# A minibinder against a Haloferax pterin cluster protein

Our starting design is a 91-residue minibinder that lies against its target mainly along helix 4, with further contacts from an amino-terminal loop and a light touch from helix 3. The target is a pterin cluster protein from an unclassified Haloferax, possibly just one domain of it.

Target sequence: MTTTVEVNLTGHVRSAAGTHQVEFTFAGETLRAFLDAFFEAYDVRDLVIAEREADATTRGWARVEQPPGTWRKNPEGEQTRPYARVLVNGVFNENLDGFDTLLEDGDRVALMKPFLYCV

Starting binder: SNYPYYEIKSLEDLEIFIREKVKEFAEKNPKYLDILNSQIDELIEQLKKPELDYKIIHKIISIIVDILVKNGGERTTEEITMAIDDYIQSQ

The predicted pose of the binder on its target:
Amino acid sequence: MTTTVEVNLTGHVRSAAGTHQVEFTFAGETLRAFLDAFFEAYDVRDLVIAEREADATTRGWARVEQPPGTWRKNPEGEQTRPYARVLVNGVFNENLDGFDTLLEDGDRVALMKPFLYCV
Amino acid sequence: SNYPYYEIKSLEDLEIFIREKVKEFAEKNPKYLDILNSQIDELIEQLKKPELDYKIIHKIISIIVDILVKNGGERTTEEITMAIDDYIQSQ
Repeated sequence: MTTTVEVNLTGHVRSAAGTHQVEFTFAGETLRAFLDAFFEAYDVRDLVIAEREADATTRGWARVEQPPGTWRKNPEGEQTRPYARVLVNGVFNENLDGFDTLLEDGDRVALMKPFLYCV
Repeated sequence: SNYPYYEIKSLEDLEIFIREKVKEFAEKNPKYLDILNSQIDELIEQLKKPELDYKIIHKIISIIVDILVKNGGERTTEEITMAIDDYIQSQ
């Protein structure tokens, strides 16, 4: 009951982790289980997870008219959910099942800090 | 001909990388080549500025990614996004 994925790290996440890539094995099969285990091993949670919409630019990436998946958009003016711009095999997690996305052995997971708007 | 995304340190090398990846995508999606190259032209001009306008850069990237995601360009999206993110955050 373990899953092994290839983790690619960019920007500040790469710098903080000290590597651009690592093969990572975790207990479980969801993106959530992966992230929980990964953040225990690498202290990069605050770079990957935006606690508020204002701390991230991920909503601009979702200007797809009909995004696939079940990721619920935050209504304007409401409290934001934590955002993570995580690619799973080249697909942003909000276009899959969000943190419930199932991972398989050999999957590629890219972790990056969301673009910041300093406006 | 593929640069690792984490070794791209100059804007010239980033432009070469992005255009090569888009050209590979366009081999199966030729009608998007001109619009993608036009958006890359604008992206590179924005990245030349001494102070980056992240709103404009984000809009350009969103247009590029929207085309890719809608047309089976998941690998291209992954490679371009990682390279752009790594370049911008190394500045």

All the structures and outcomes here come from prediction, and none from experiment.

Along helix 4, the binder's E78 forms a salt bridge with target R108, M82 rests on the target's strands, D86 pairs with target R14, and Q89 hydrogen-bonds to target H12. Each candidate is compared with the best design so far, the parent sequence. Substitutions are always in the binder, and I mark the target's residues as such.

## Helix 4 and its neighbours

We begin with D66P and D85M. D66 has no lasting contact, while D85 hydrogen-bonds to target T10 and lies against target M112. The candidate scores below the parent sequence. M85 meets target F115 instead, the pose shifts, and Q89 loses a hydrogen bond. Either the missing carboxylate or a proline disturbing helix 3 could be responsible.

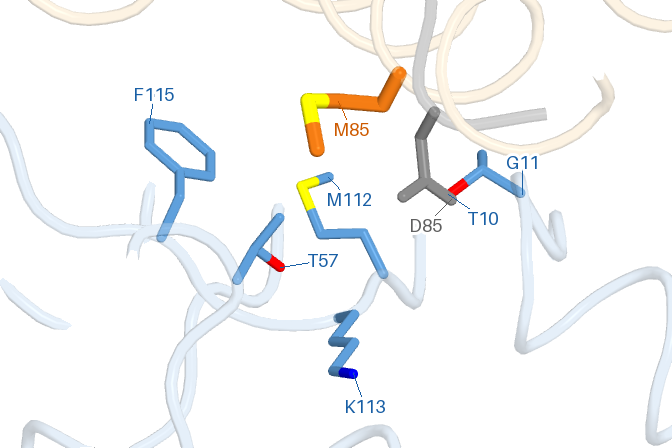
D85M near target T10, M112 and F115, with the old side chain gray, the new one orange and target residues blue. The close-ups each come from a single predicted structure, whose polar contacts are dashed; some don't hold up in repeat predictions, and the text doesn't count them.

Next come T77N, E78L and Q89K. T77 grazes target G90, E78 pairs with target R108, and Q89 sits against target G11 and H12. This scores far below the parent, and the binder cannot be placed reliably. Giving up two polar anchors at once is a plausible cause.

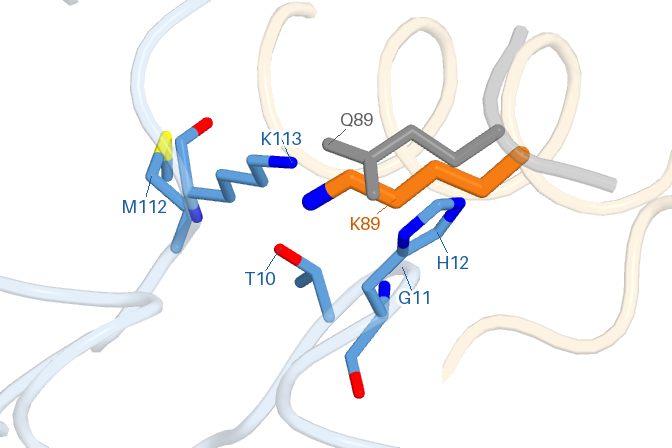
Q89K overlaid on the parent's pose, near target G11 and H12.

Now take Y5H, H58V and E78K. Y5 hydrogen-bonds to the backbone of target L9 and H20, H58 leans on target Y117, and E78 holds its salt bridge. The result falls far below the parent, with no trustworthy pose. A lysine facing target R108 would turn attraction into repulsion, though the other substitutions may contribute.

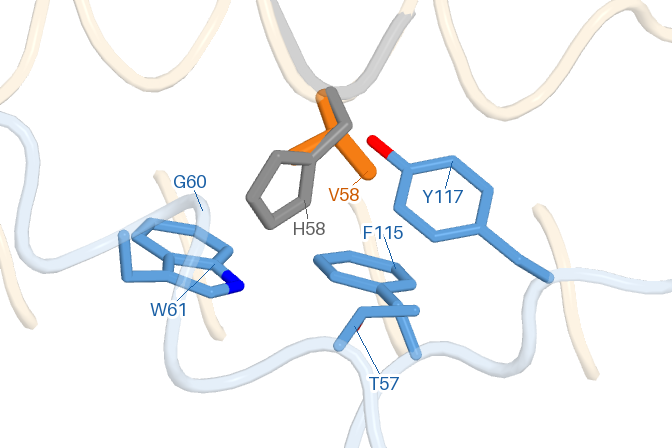
H58V overlaid on the parent's pose, near target W61, F115 and Y117.

Y54N and Q89R replace a tyrosine that brushes target Y117 and the glutamine bonded to target H12. Together they score far below the parent, and the placement is uncertain. Arginine may be unable to reproduce the bonds of glutamine's compact amide.

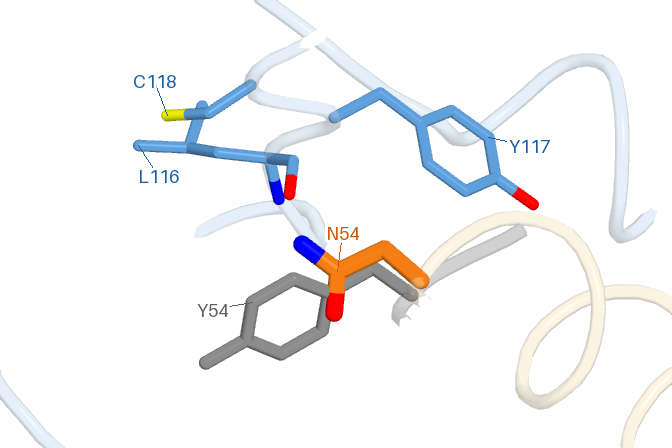
Y54N overlaid on the parent's pose, near target L116, Y117 and C118.

Consider Y6A, D85S and Q89Y. Y6 lies against target R14 and H20, while D85 and Q89 bond to target T10 and H12 respectively. We land far below the parent, without a dependable pose. With all three contacts altered, we cannot single one out.

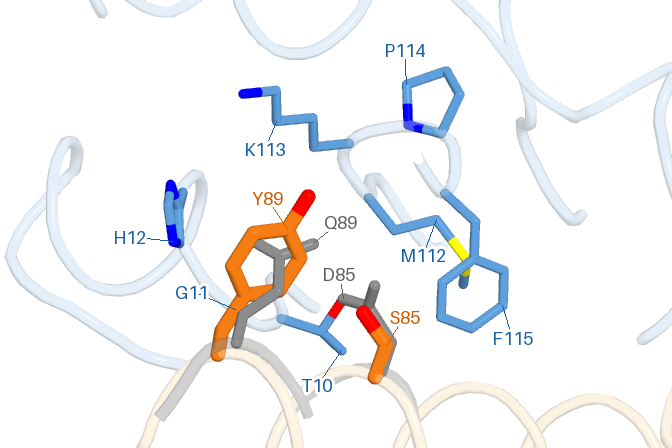
Q89Y and D85S overlaid on the parent's pose, near target T10, H12 and M112.

D86S and Q89V both fall at the end of helix 4. D86 bonds to the backbone of target G11 and pairs with target R14, next to Q89's hold on target H12. The pair scores below the parent. The binder adopts a different pose, where S86 has no stable partner and V89 only skims target Y117. This polar patch probably helps set the binder's orientation.

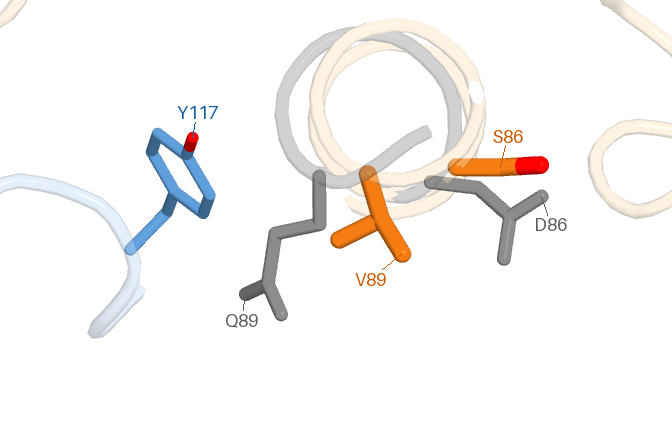
Q89V and D86S near target Y117, with the old binder overlaid on the new pose.

## The amino-terminal loop and helix 3

We turn to Y6S, K55R and D66S. Of the old residues, only Y6 contacts the target consistently, at its R14 and H20. This candidate scores below the parent. In a shifted pose, R55 grazes target Y117 and S66 reaches target V119, but S6 holds nothing and Y5 trades its backbone bonds for one to target R14. The ring at position 6 may help position the loop.

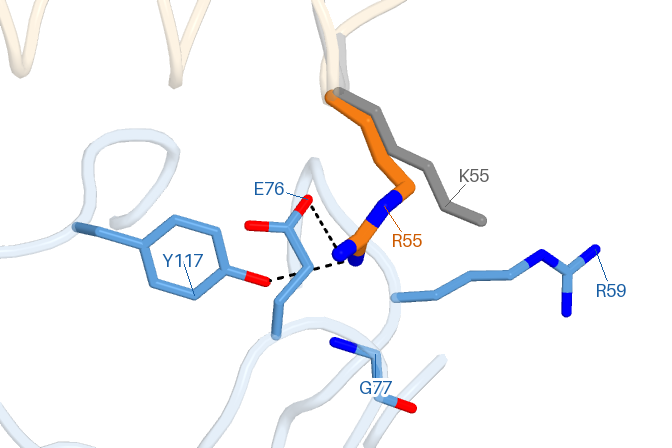
K55R near target Y117, with the old binder overlaid on the new pose.

The next candidate carries Y5W, K55F and S62R. Y5 bonds to the target backbone and rests on target L9 and T10, while K55 and S62 have no regular partners. It scores above the parent and takes its place. W5 spreads over target N8, T10 and H20, F55 finds target W61, and Y6 exchanges packing on target R14 for a backbone hydrogen bond. The added aromatic surface plausibly outweighs R62's approach to the like-charged target R85.

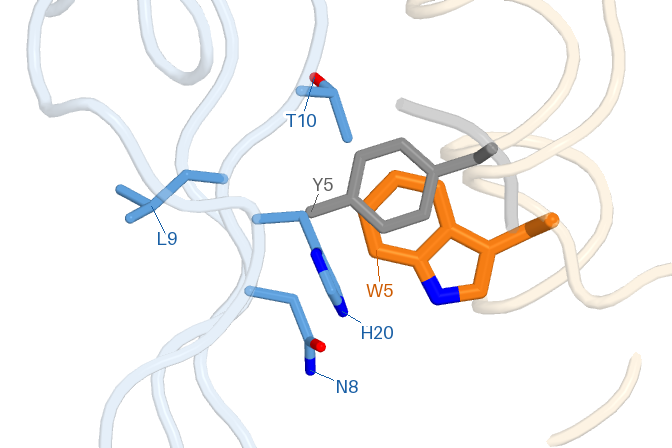
Y5W among target N8, L9, T10 and H20.

## Around target R108 and R14

From this new parent we try K59R, V65S and E78L. K59 has no persistent contact, V65 brushes target F92, and E78 pairs with target R108. The candidate scores far below the parent. L78 lies against target L87, G90 and R108, S65 grazes target G90, and R59 remains unengaged. The pose shifts, and Q89 loses contacts with target H12. Hydrophobic packing seems a poor replacement for the salt bridge, though V65S may also cost something.

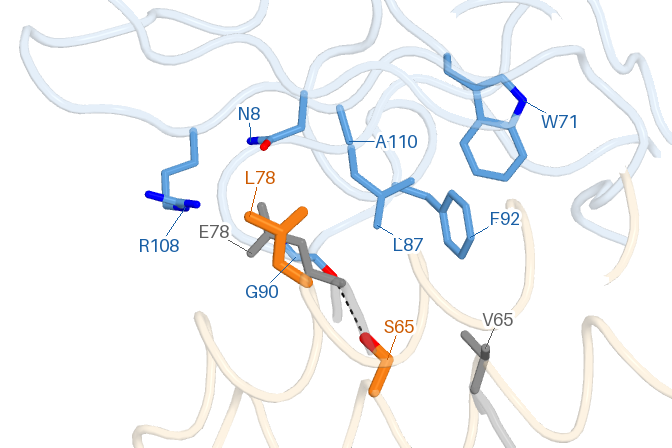
E78L and V65S near target L87, G90, F92 and R108.

With H58Q, R62K and E78R, we alter a histidine now on target W61, the arginine near target R85, and the partner of target R108. These score far below the parent and yield no convincing pose. As with lysine, a positive charge at 78 would be expected to repel target R108.

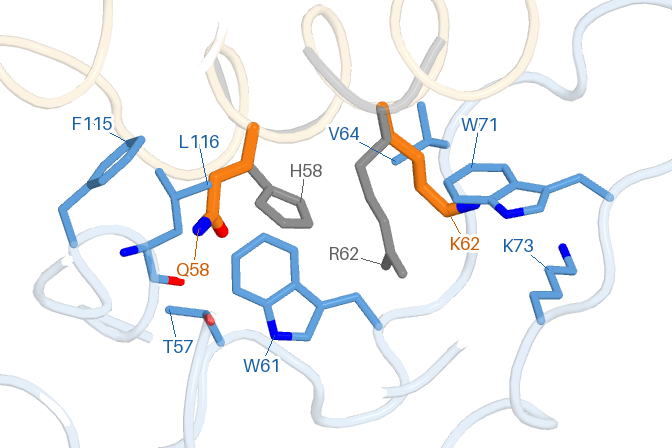
H58Q and R62K overlaid on the parent's pose, near target W61, V64 and F115.

What about R75D and D86E? R75 lies against target R108 despite their like charges, and D86 links target G11 and R14. The outcome is far below the parent, with the placement unresolved. Charge alone does not explain it, since D75 removes a repulsion and E86 stays acidic. Perhaps R75's packing or D86's exact reach matters.

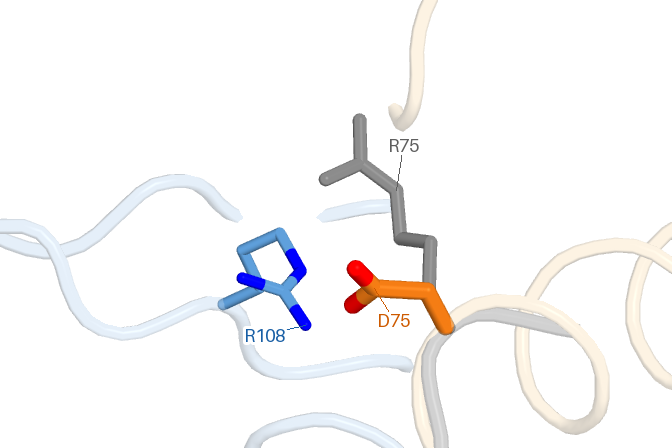
R75D overlaid on the parent's pose, beside target R108.

Then we have Y6F, K70G and E78D. Y6 contacts target R14 and H20, K70 has no lasting partner, and E78 bridges to target R108. This combination scores far below the parent and has no reliable pose. Aspartate may be too short for the bridge, and glycine may loosen helix 3.

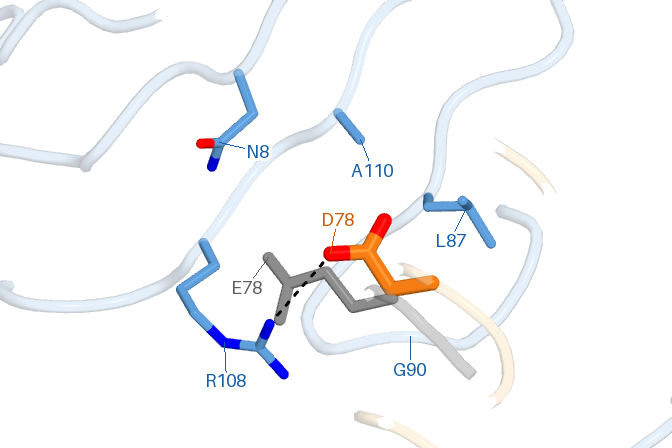
E78D near target N8, L87 and R108.

## The face around target F92 and the adjoining strands

K59R and T81V change a lysine with no regular contact and a threonine resting on target L87 and M112. The candidate scores above the parent, so both are carried forward. R59 stays unengaged, while V81 keeps those neighbours and adds target F92. Swapping a hydroxyl for a methyl group in this greasy patch is the likelier explanation.

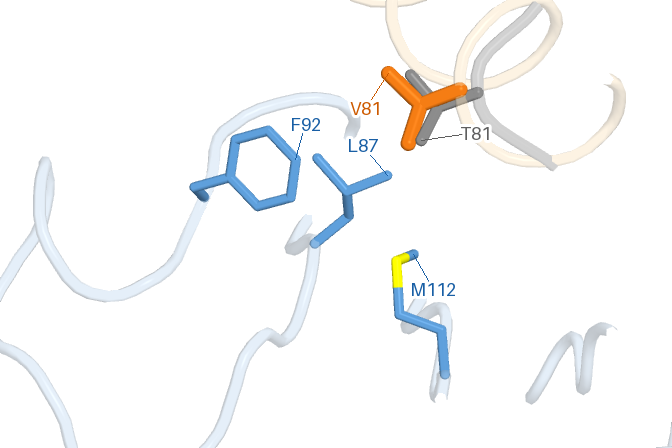
T81V among target L87, F92 and M112.

Next are I57W, R62I and T77L. In the current parent, neither I57 nor R62 touches the target consistently, and T77 grazes target G90. They score below the parent. W57 reaches target W61 and Y117, I62 meets target V119, and L77 still only skims target G90. The pose shifts and Y6 loses its backbone bond, so the new packing may come at the expense of the existing fit.

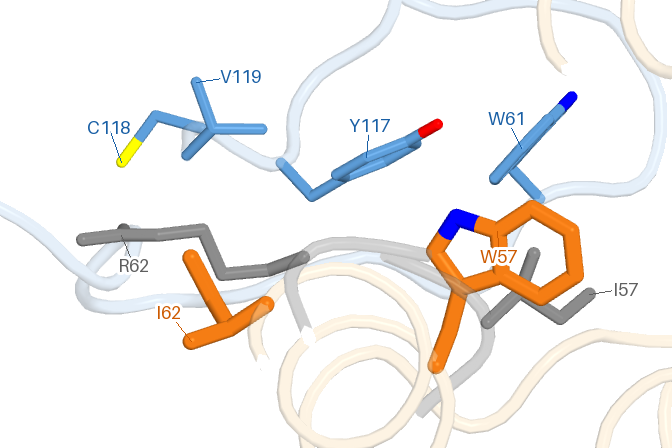
R62I and I57W near target W61, Y117 and V119, with the old binder overlaid on the new pose.

Now consider H58D, E74H and T77S. H58 currently rests on target L116, E74 lies against target G90, and T77 brushes that same glycine. This scores above the parent and replaces it. D58 forms a salt bridge with target R85 and touches target F115, while S77 hydrogen-bonds to the backbone of target G90. I61 and R62 settle on target F92, although H74 makes only glancing contacts and Q89 loses a hydrogen bond. The new polar links plausibly drive the gain, but neither is tested alone.

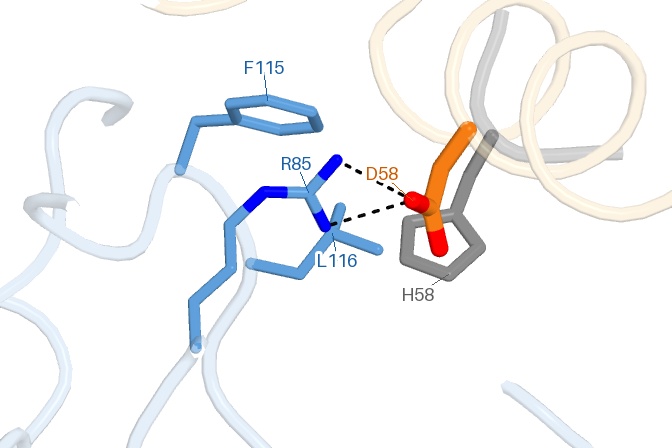
H58D near target R85, F115 and L116, with the old binder overlaid on the new pose.

Y6S and M82L replace the tyrosine on target R14 and H20 and the methionine spanning target N8, T10 and A110. The candidate scores below the parent. S6 hardly reaches target R14, L82 loses target N8, and W5 gives up its packing, even as Y3 moves onto target R14 and H20. As with the earlier Y6S, removing the ring appears to unsettle the loop.

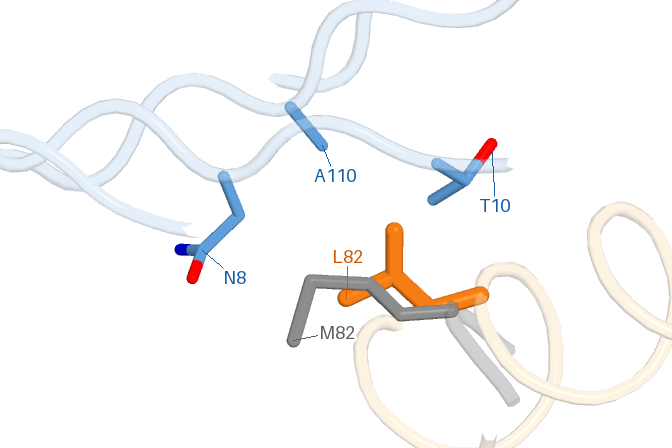
M82L near target N8, T10 and A110.

## What this target wants

The best design carries Y5W, K55F, H58D, K59R, S62R, E74H, T77S and T81V. It scores far above the start, and its predicted interface is confident.

Final binder: SNYPWYEIKSLEDLEIFIREKVKEFAEKNPKYLDILNSQIDELIEQLKKPELDYFIIDRIIRIIVDILVKNGGHRTSEEIVMAIDDYIQSQ

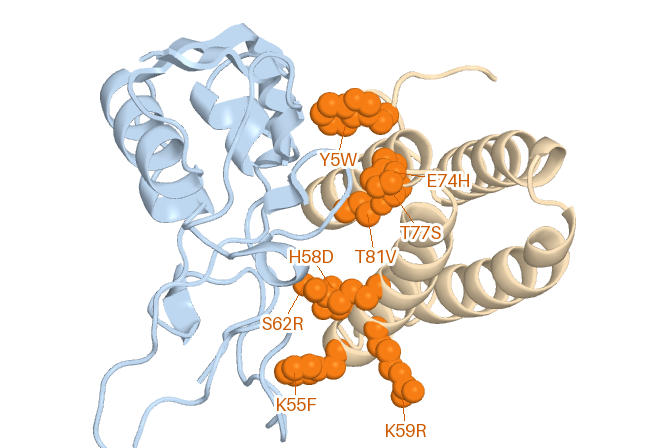
The final complex, with the target pale blue, the binder pale orange and side chains that differ from the start as orange spheres.

The predictions favor acidic side chains facing the target's arginines: E78 at target R108, D86 at target R14, and D58 and D85 at target R85. They also favor glutamine at 89 beside target G11 and H12, and a small hydroxyl at 77 for the backbone of target G90.

For packing, the models prefer aromatic W5 and Y6 around target H20, methionine at 82 across the strands, and valine at 81 against target L87, F92 and M112. The binder's I61, R62 and V65 also cover target F92, with R62 pairing with target E94.

Avoid trading away the polar anchors, since every candidate that changes 78, 85, 86 or 89 scores below its parent, even when the charge is kept. Be wary, too, of removing the tyrosine at 6 or putting proline or glycine in helix 3. Because the substitutions always come in groups, each of these preferences remains an inference.